# Mutating an antibody Fv against a polymerase beta nucleotidyltransferase domain

The target is a polymerase beta nucleotidyltransferase domain-containing protein from Halanaerobiaceae.

Target sequence: MQLSKEMINKIEKVLRERNVSKASIFGSYARGDASDNSDIDLLIEPAKKSLFEIAGIKMDLEKALDKEFDVLTYNGLNYSRDAEFKEGVLKEHMIII

Starting Fv, numbered sequentially along each chain: VH: EVQLVESGGGLVQPKGSLKLSCAASGFTFSNYQMNWVRQAPGKGLEWVARILNKGLSYVTYYADSVKDRFTISRDDSQSMLYLQMNNLKTEDTAMYYCVRAFEFYWGQGTSVTVSS VL: DIQMTQSPASLSASVGETVTITCRASGNIHNSLAWFQQKQGKSPQLLVYNANLLADGVPSRFSGSGSGTQYSLKINSLQPEDFGSYYCQHQLIASWTFGGGTKLEIK

All structures and binding effects described here are computed predictions, not measurements.

## Mutant 1

Heavy-chain L56W/V59Q scores far below the starting Fv, our initial working design. In CDR-H2, L56 nestles against the target's L3, Y29 and M94, while V59 touches target K5. The mutant cannot be placed reliably. Tryptophan may be too bulky for the leucine's hydrophobic patch, but the polar glutamine could also contribute.

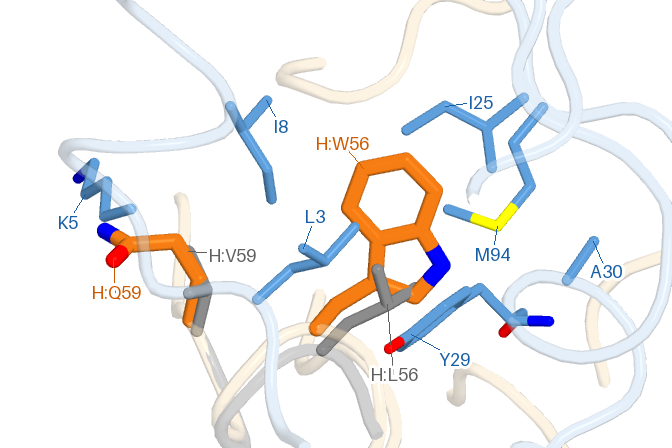
Heavy-chain L56W/V59Q on the earlier design's pose near target L3, K5, Y29 and M94, with old side chains gray, new ones orange and target residues blue. Only one of the repeated predictions is pictured each time, with dashes for its possible hydrogen bonds; the text goes by what most predictions agree on, which may be fewer bonds.

## Mutant 2

Light-chain S32Y/I93L scores below the working design. I93 in CDR-L3 contacts target I8, M94 and I96 and forms a backbone hydrogen bond with I95, whereas S32 in CDR-L1 only grazes target K22 and I95.

In the mutant the pose shifts: L93 meets target E12, and Y32 reaches target R16, V20 and I97. Heavy-chain N53 and L56 gain contacts, while heavy-chain L52 and light-chain Y49 lose some. The new arrangement apparently fails to compensate for leaving the isoleucine's site.

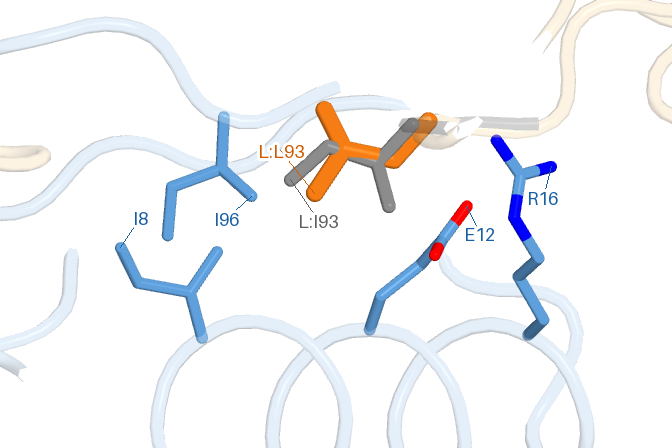
Light-chain I93L, with the old binder laid onto the new pose, near target I8, E12, R16 and I96.

## Mutant 3

Combining heavy-chain S57K with light-chain L92P drops the score far below the working design and leaves the binding mode uncertain. The small S57 hydrogen-bonds to the backbone of target L3 and S4, which a long lysine is poorly shaped to do. L92 rests on target I95, and proline could distort its loop. Either change might be responsible.

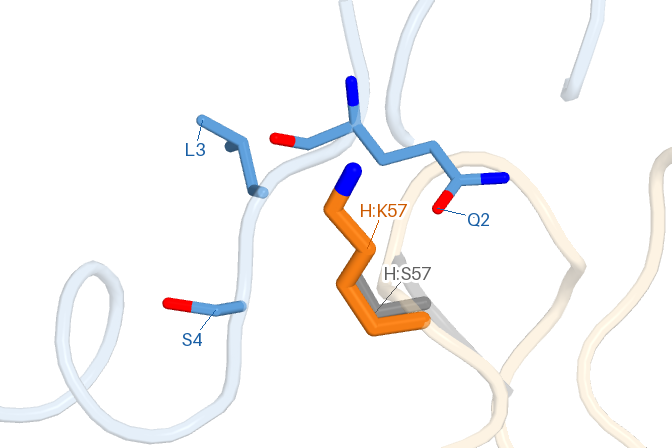
Heavy-chain S57K on the earlier design's pose, beside target Q2, L3 and S4.

## Mutant 4

Light-chain I93T alone scores far below the working design, with no dependable pose. Threonine keeps isoleucine's branching but is shorter and carries a hydroxyl. The nonpolar surface of target I8, M94 and I96 therefore seems to need a fuller hydrophobic partner, which may also steady the backbone bond to target I95.

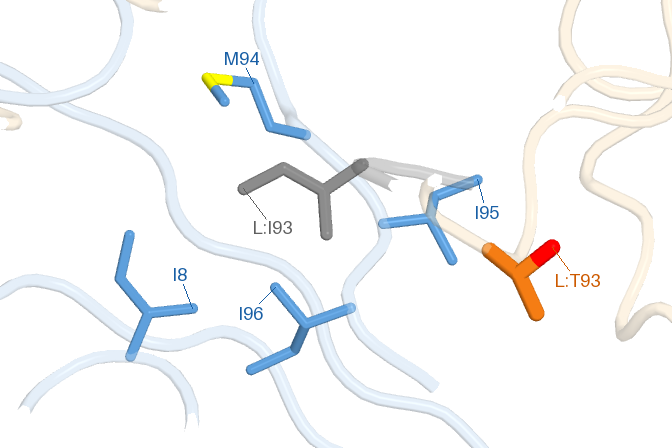
Light-chain I93T on the earlier design's pose, among target I8, M94, I95 and I96.

## Mutant 5

Light-chain H30Y/S32V scores about level with the working design, which is retained. H30 contacts target K22 and hydrogen-bonds to it through its own backbone, while S32 has little contact. The mutant adopts a different pose, with Y30 against target E17 and V32 against target R16. This alternative offers no predicted advantage.

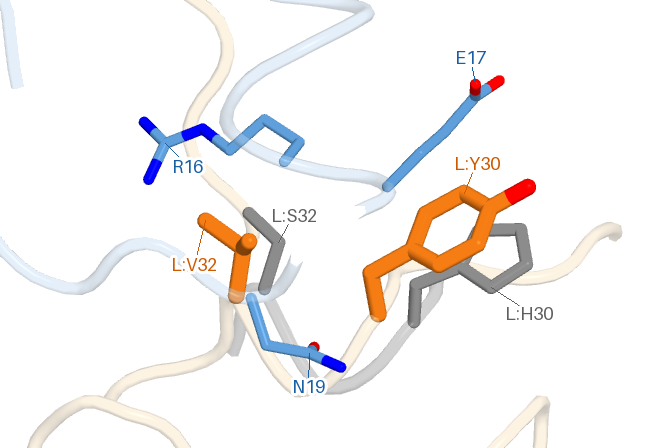
Light-chain H30Y/S32V, with the old binder laid onto the new pose, near target R16, E17 and N19.

## Mutant 6

With heavy-chain N31V/L56S, the score falls far below the working design, and no clear complex emerges. N31 in CDR-H1 lies against target R31 and G32, and valine removes its polarity. Serine is too small to cover target L3, Y29 and M94 as L56 does. That lost coverage is a plausible cause, although the pair cannot be separated.

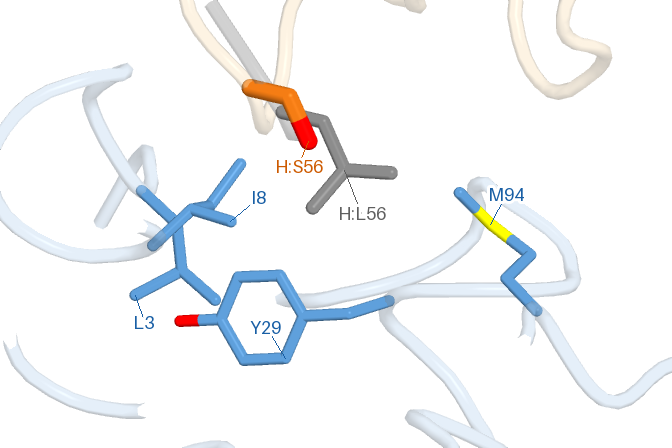
Heavy-chain L56S on the earlier design's pose, facing target L3, I8, Y29 and M94.

## Mutant 7

Heavy-chain L52Q/L56D also scores far below the working design. Both leucines touch target M94, and L56 additionally reaches target L3 and Y29. The mutant's placement is unresolved. An amide and a carboxylate would be costly to strip of water against such nonpolar neighbors, which may explain the result.

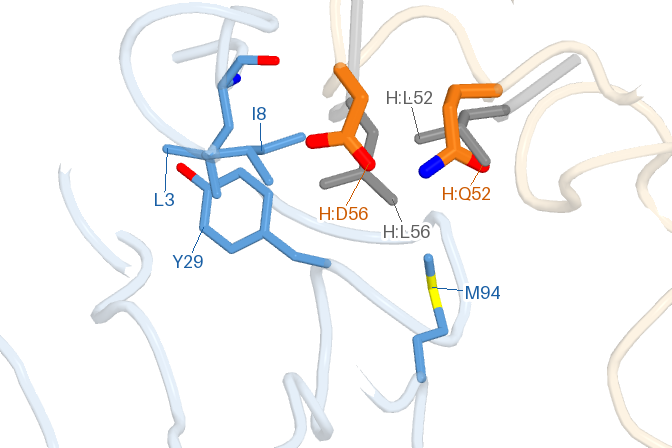
Heavy-chain L52Q/L56D on the earlier design's pose, near target L3, I8, Y29 and M94.

## Mutant 8

The heavy-chain pair G55A/L56T lands far below the working design, without a trustworthy pose. G55 forms a backbone hydrogen bond with target L3, which alanine could in principle keep. Threonine offers less reach and less nonpolar surface than L56. Every replacement of this leucine so far accompanies a large drop, suggesting that its fit matters, though each comes with another mutation.

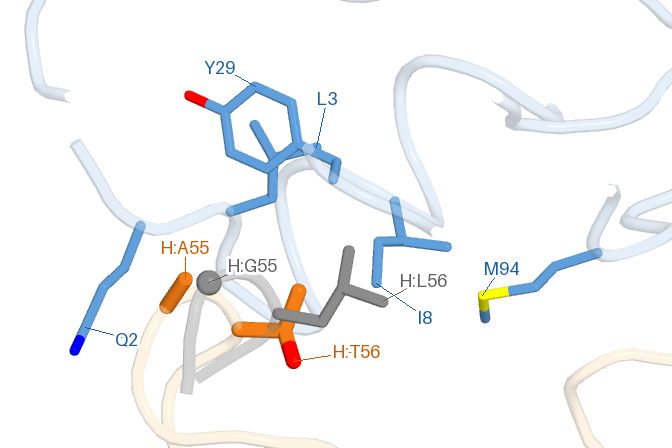
Heavy-chain G55A/L56T on the earlier design's pose, near target Q2, L3, Y29 and M94.

## Mutant 9

Heavy-chain Q33V/K54N scores below the working design. V33 touches target M94 as Q33 does, and N54 keeps the backbone hydrogen bond to target Q2 while adding a side-chain bond. However, heavy-chain L52 loses contact with target M94. That loss may matter, but the contacts do not clearly explain the decline.

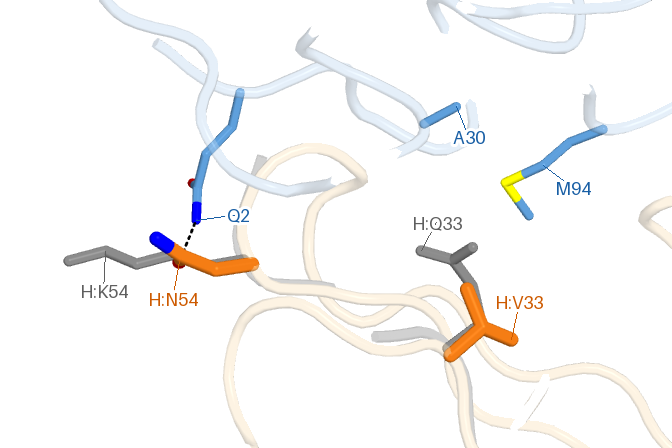
Heavy-chain Q33V/K54N beside target Q2, A30 and M94.

## Mutant 10

Heavy-chain G55T with light-chain L53W scores above the working design and replaces it. T55 preserves the backbone bond to target L3, adds a hydrogen bond to the backbone of target Y29, and touches target G32 and A34.

In CDR-L2, L53 contacts only target L90, whereas the broad tryptophan ring also covers K86 and E87 on that helix. Nearby, light-chain N50 gains hydrogen bonds to target H93 and the backbone of L90. Both mutations extend the interface, so neither earns sole credit.

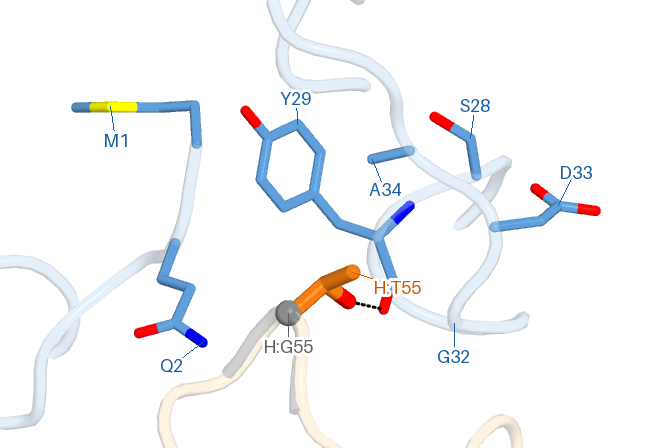
Heavy-chain G55T near target Q2, Y29, G32 and A34.

## Mutant 11

Light-chain Q91R scores far below the new working design, and its docking becomes uncertain. Q91 in CDR-L3 merely brushes target I95, so lost contact explains little. A long, charged arginine might instead disturb the loop that presents light-chain L92 and I93.

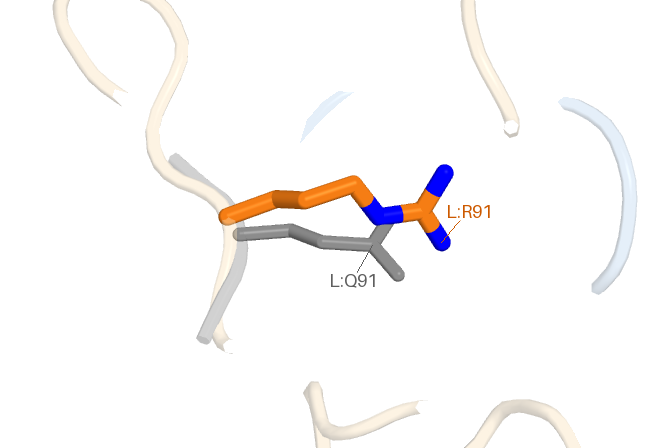
Light-chain Q91R on the earlier design's pose, with no target residue close enough to be drawn.

## Mutant 12

Heavy-chain F102R lifts the score above the working design and is carried forward. In the current pose, F102 in CDR-H3 touches target A30 and E92. Arginine lies against target R31 and E92, and heavy-chain N53 picks up contact with target G32. A flexible, polar side chain may suit these charged surroundings better than a phenyl ring, although no salt bridge to E92 is predicted.

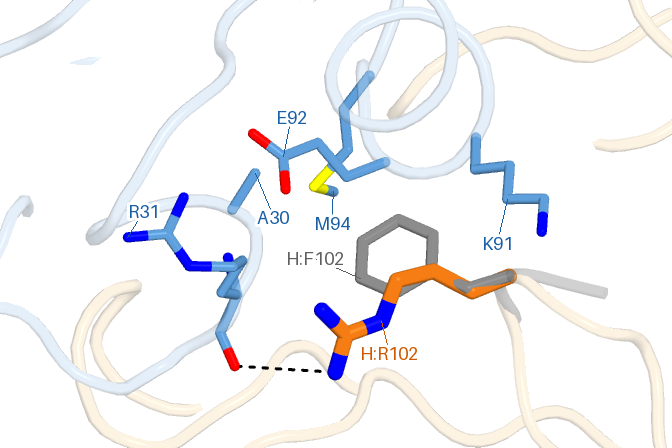
Heavy-chain F102R near target A30, R31, K91 and E92.

## Mutant 13

Heavy-chain N31K/T55A scores above the working design and takes its place. K31 keeps the asparagine's contact with target G32 and adds a salt bridge to target D33. A55 retains the backbone bond to target L3 and touches target Y29, but gives up the threonine's hydrogen bond to Y29 and its contacts with G32 and A34. Heavy-chain N53 also loses target G32, and S57 loses its bond to target S4.

The salt bridge may outweigh these losses, though its effect is not isolated. Alanine is tolerated at position 55 here, which points toward L56T as the problem in mutant 8.

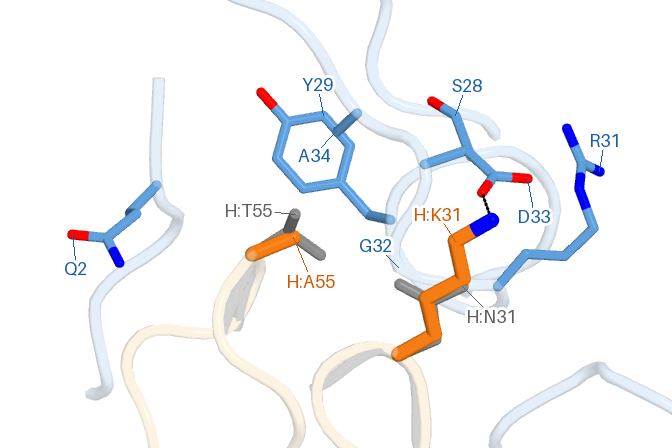
Heavy-chain N31K/T55A near target Y29, R31, G32 and D33.

## Mutant 14

Pairing heavy-chain N53S with light-chain H30S sends the score far below the working design and yields no reliable complex. N53 hydrogen-bonds to the backbone of target Y29 and A30, while H30 leans on target K22. Serine may be too short for either role, so two separate parts of the interface could weaken together.

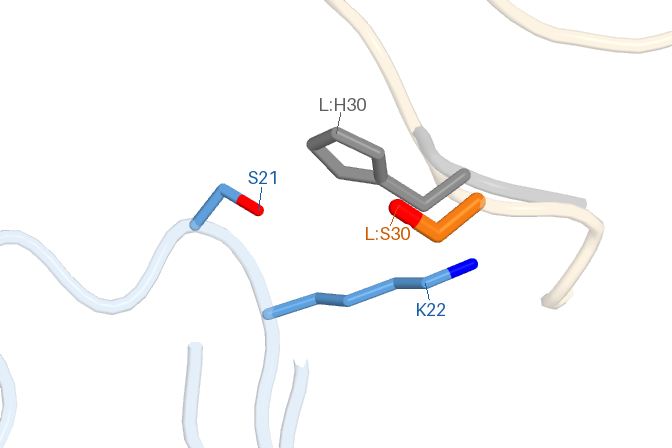
Light-chain H30S on the earlier design's pose, beside target S21 and K22.

## Mutant 15

Light-chain N31D scores about the same as the working design and is not adopted. N31 has no consistent target contact, and D31 only skims target K22. Their opposite charges produce no salt bridge, perhaps because this position is too peripheral.

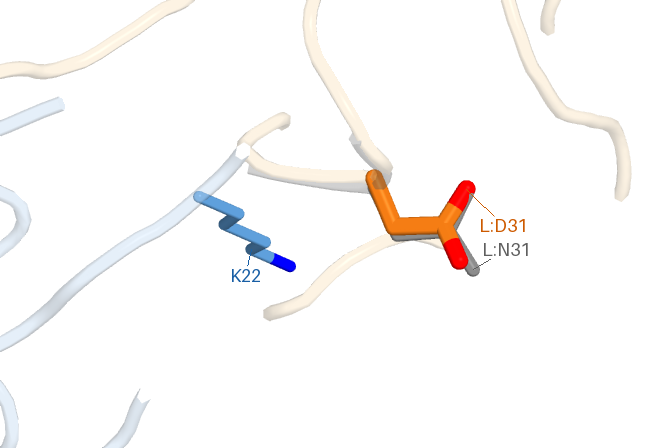
Light-chain N31D near target K22.

## Mutant 16

Light-chain L92A scores below the working design. Leucine sits against target I95, which alanine scarcely reaches. Because this mutation is made alone, it supports the inference that hydrophobic coverage of I95 contributes to predicted binding.

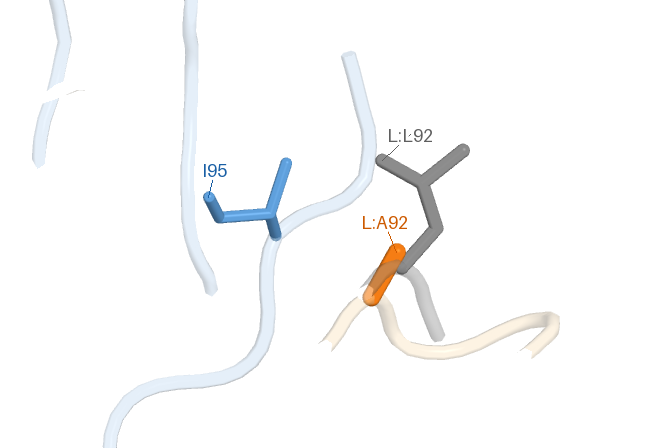
Light-chain L92A beside target I95.

## What this target wants from a binder

The best design is mutant 13, which scores far above the starting Fv and has a confidently predicted interface. It carries heavy-chain N31K/G55A/F102R and light-chain L53W.

Final sequence: VH: EVQLVESGGGLVQPKGSLKLSCAASGFTFSKYQMNWVRQAPGKGLEWVARILNKALSYVTYYADSVKDRFTISRDDSQSMLYLQMNNLKTEDTAMYYCVRAREFYWGQGTSVTVSS VL: DIQMTQSPASLSASVGETVTITCRASGNIHNSLAWFQQKQGKSPQLLVYNANWLADGVPSRFSGSGSGTQYSLKINSLQPEDFGSYYCQHQLIASWTFGGGTKLEIK

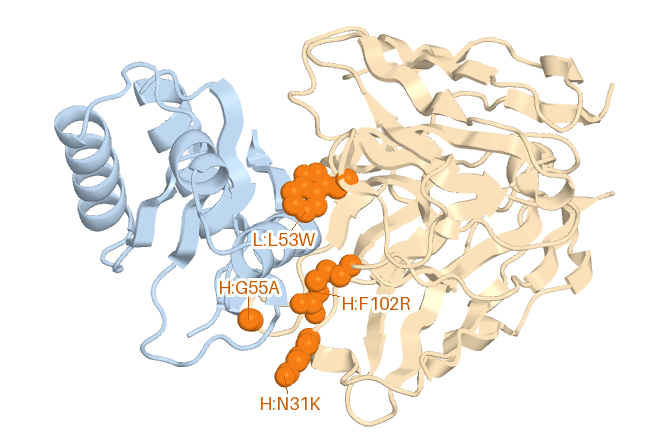
The final complex, with the target pale blue, the binder pale orange and side chains that differ from the start as orange spheres.

The predictions favor well-fitted aliphatic side chains around the target strand spanning M94 to I96. Light-chain I93 and L92 have the most direct support, from single mutations. Heavy-chain L56, against target L3, Y29 and M94, also appears important.

They also favor keeping CDR-H2's hydrogen bonds to the target, with asparagine at heavy-chain 53, serine at 57 and a small residue at 55. Near the target's charged residues, the preferred designs have heavy-chain K31 paired with target D33, heavy-chain R102 beside target E92, and light-chain W53 across target K86, E87 and L90. Only the arginine's benefit is isolated. Light-chain Y49 and D56 remain against the same helix, with D56 forming a salt bridge to target K91.

The predictions argue against shrinking the hydrophobic anchors or making them polar, placing tryptophan at heavy-chain 56, or introducing arginine at light-chain 91. They also suggest that an added hydrogen bond or a nearby opposite charge is not enough by itself, and that new contacts help most when the existing anchors stay seated.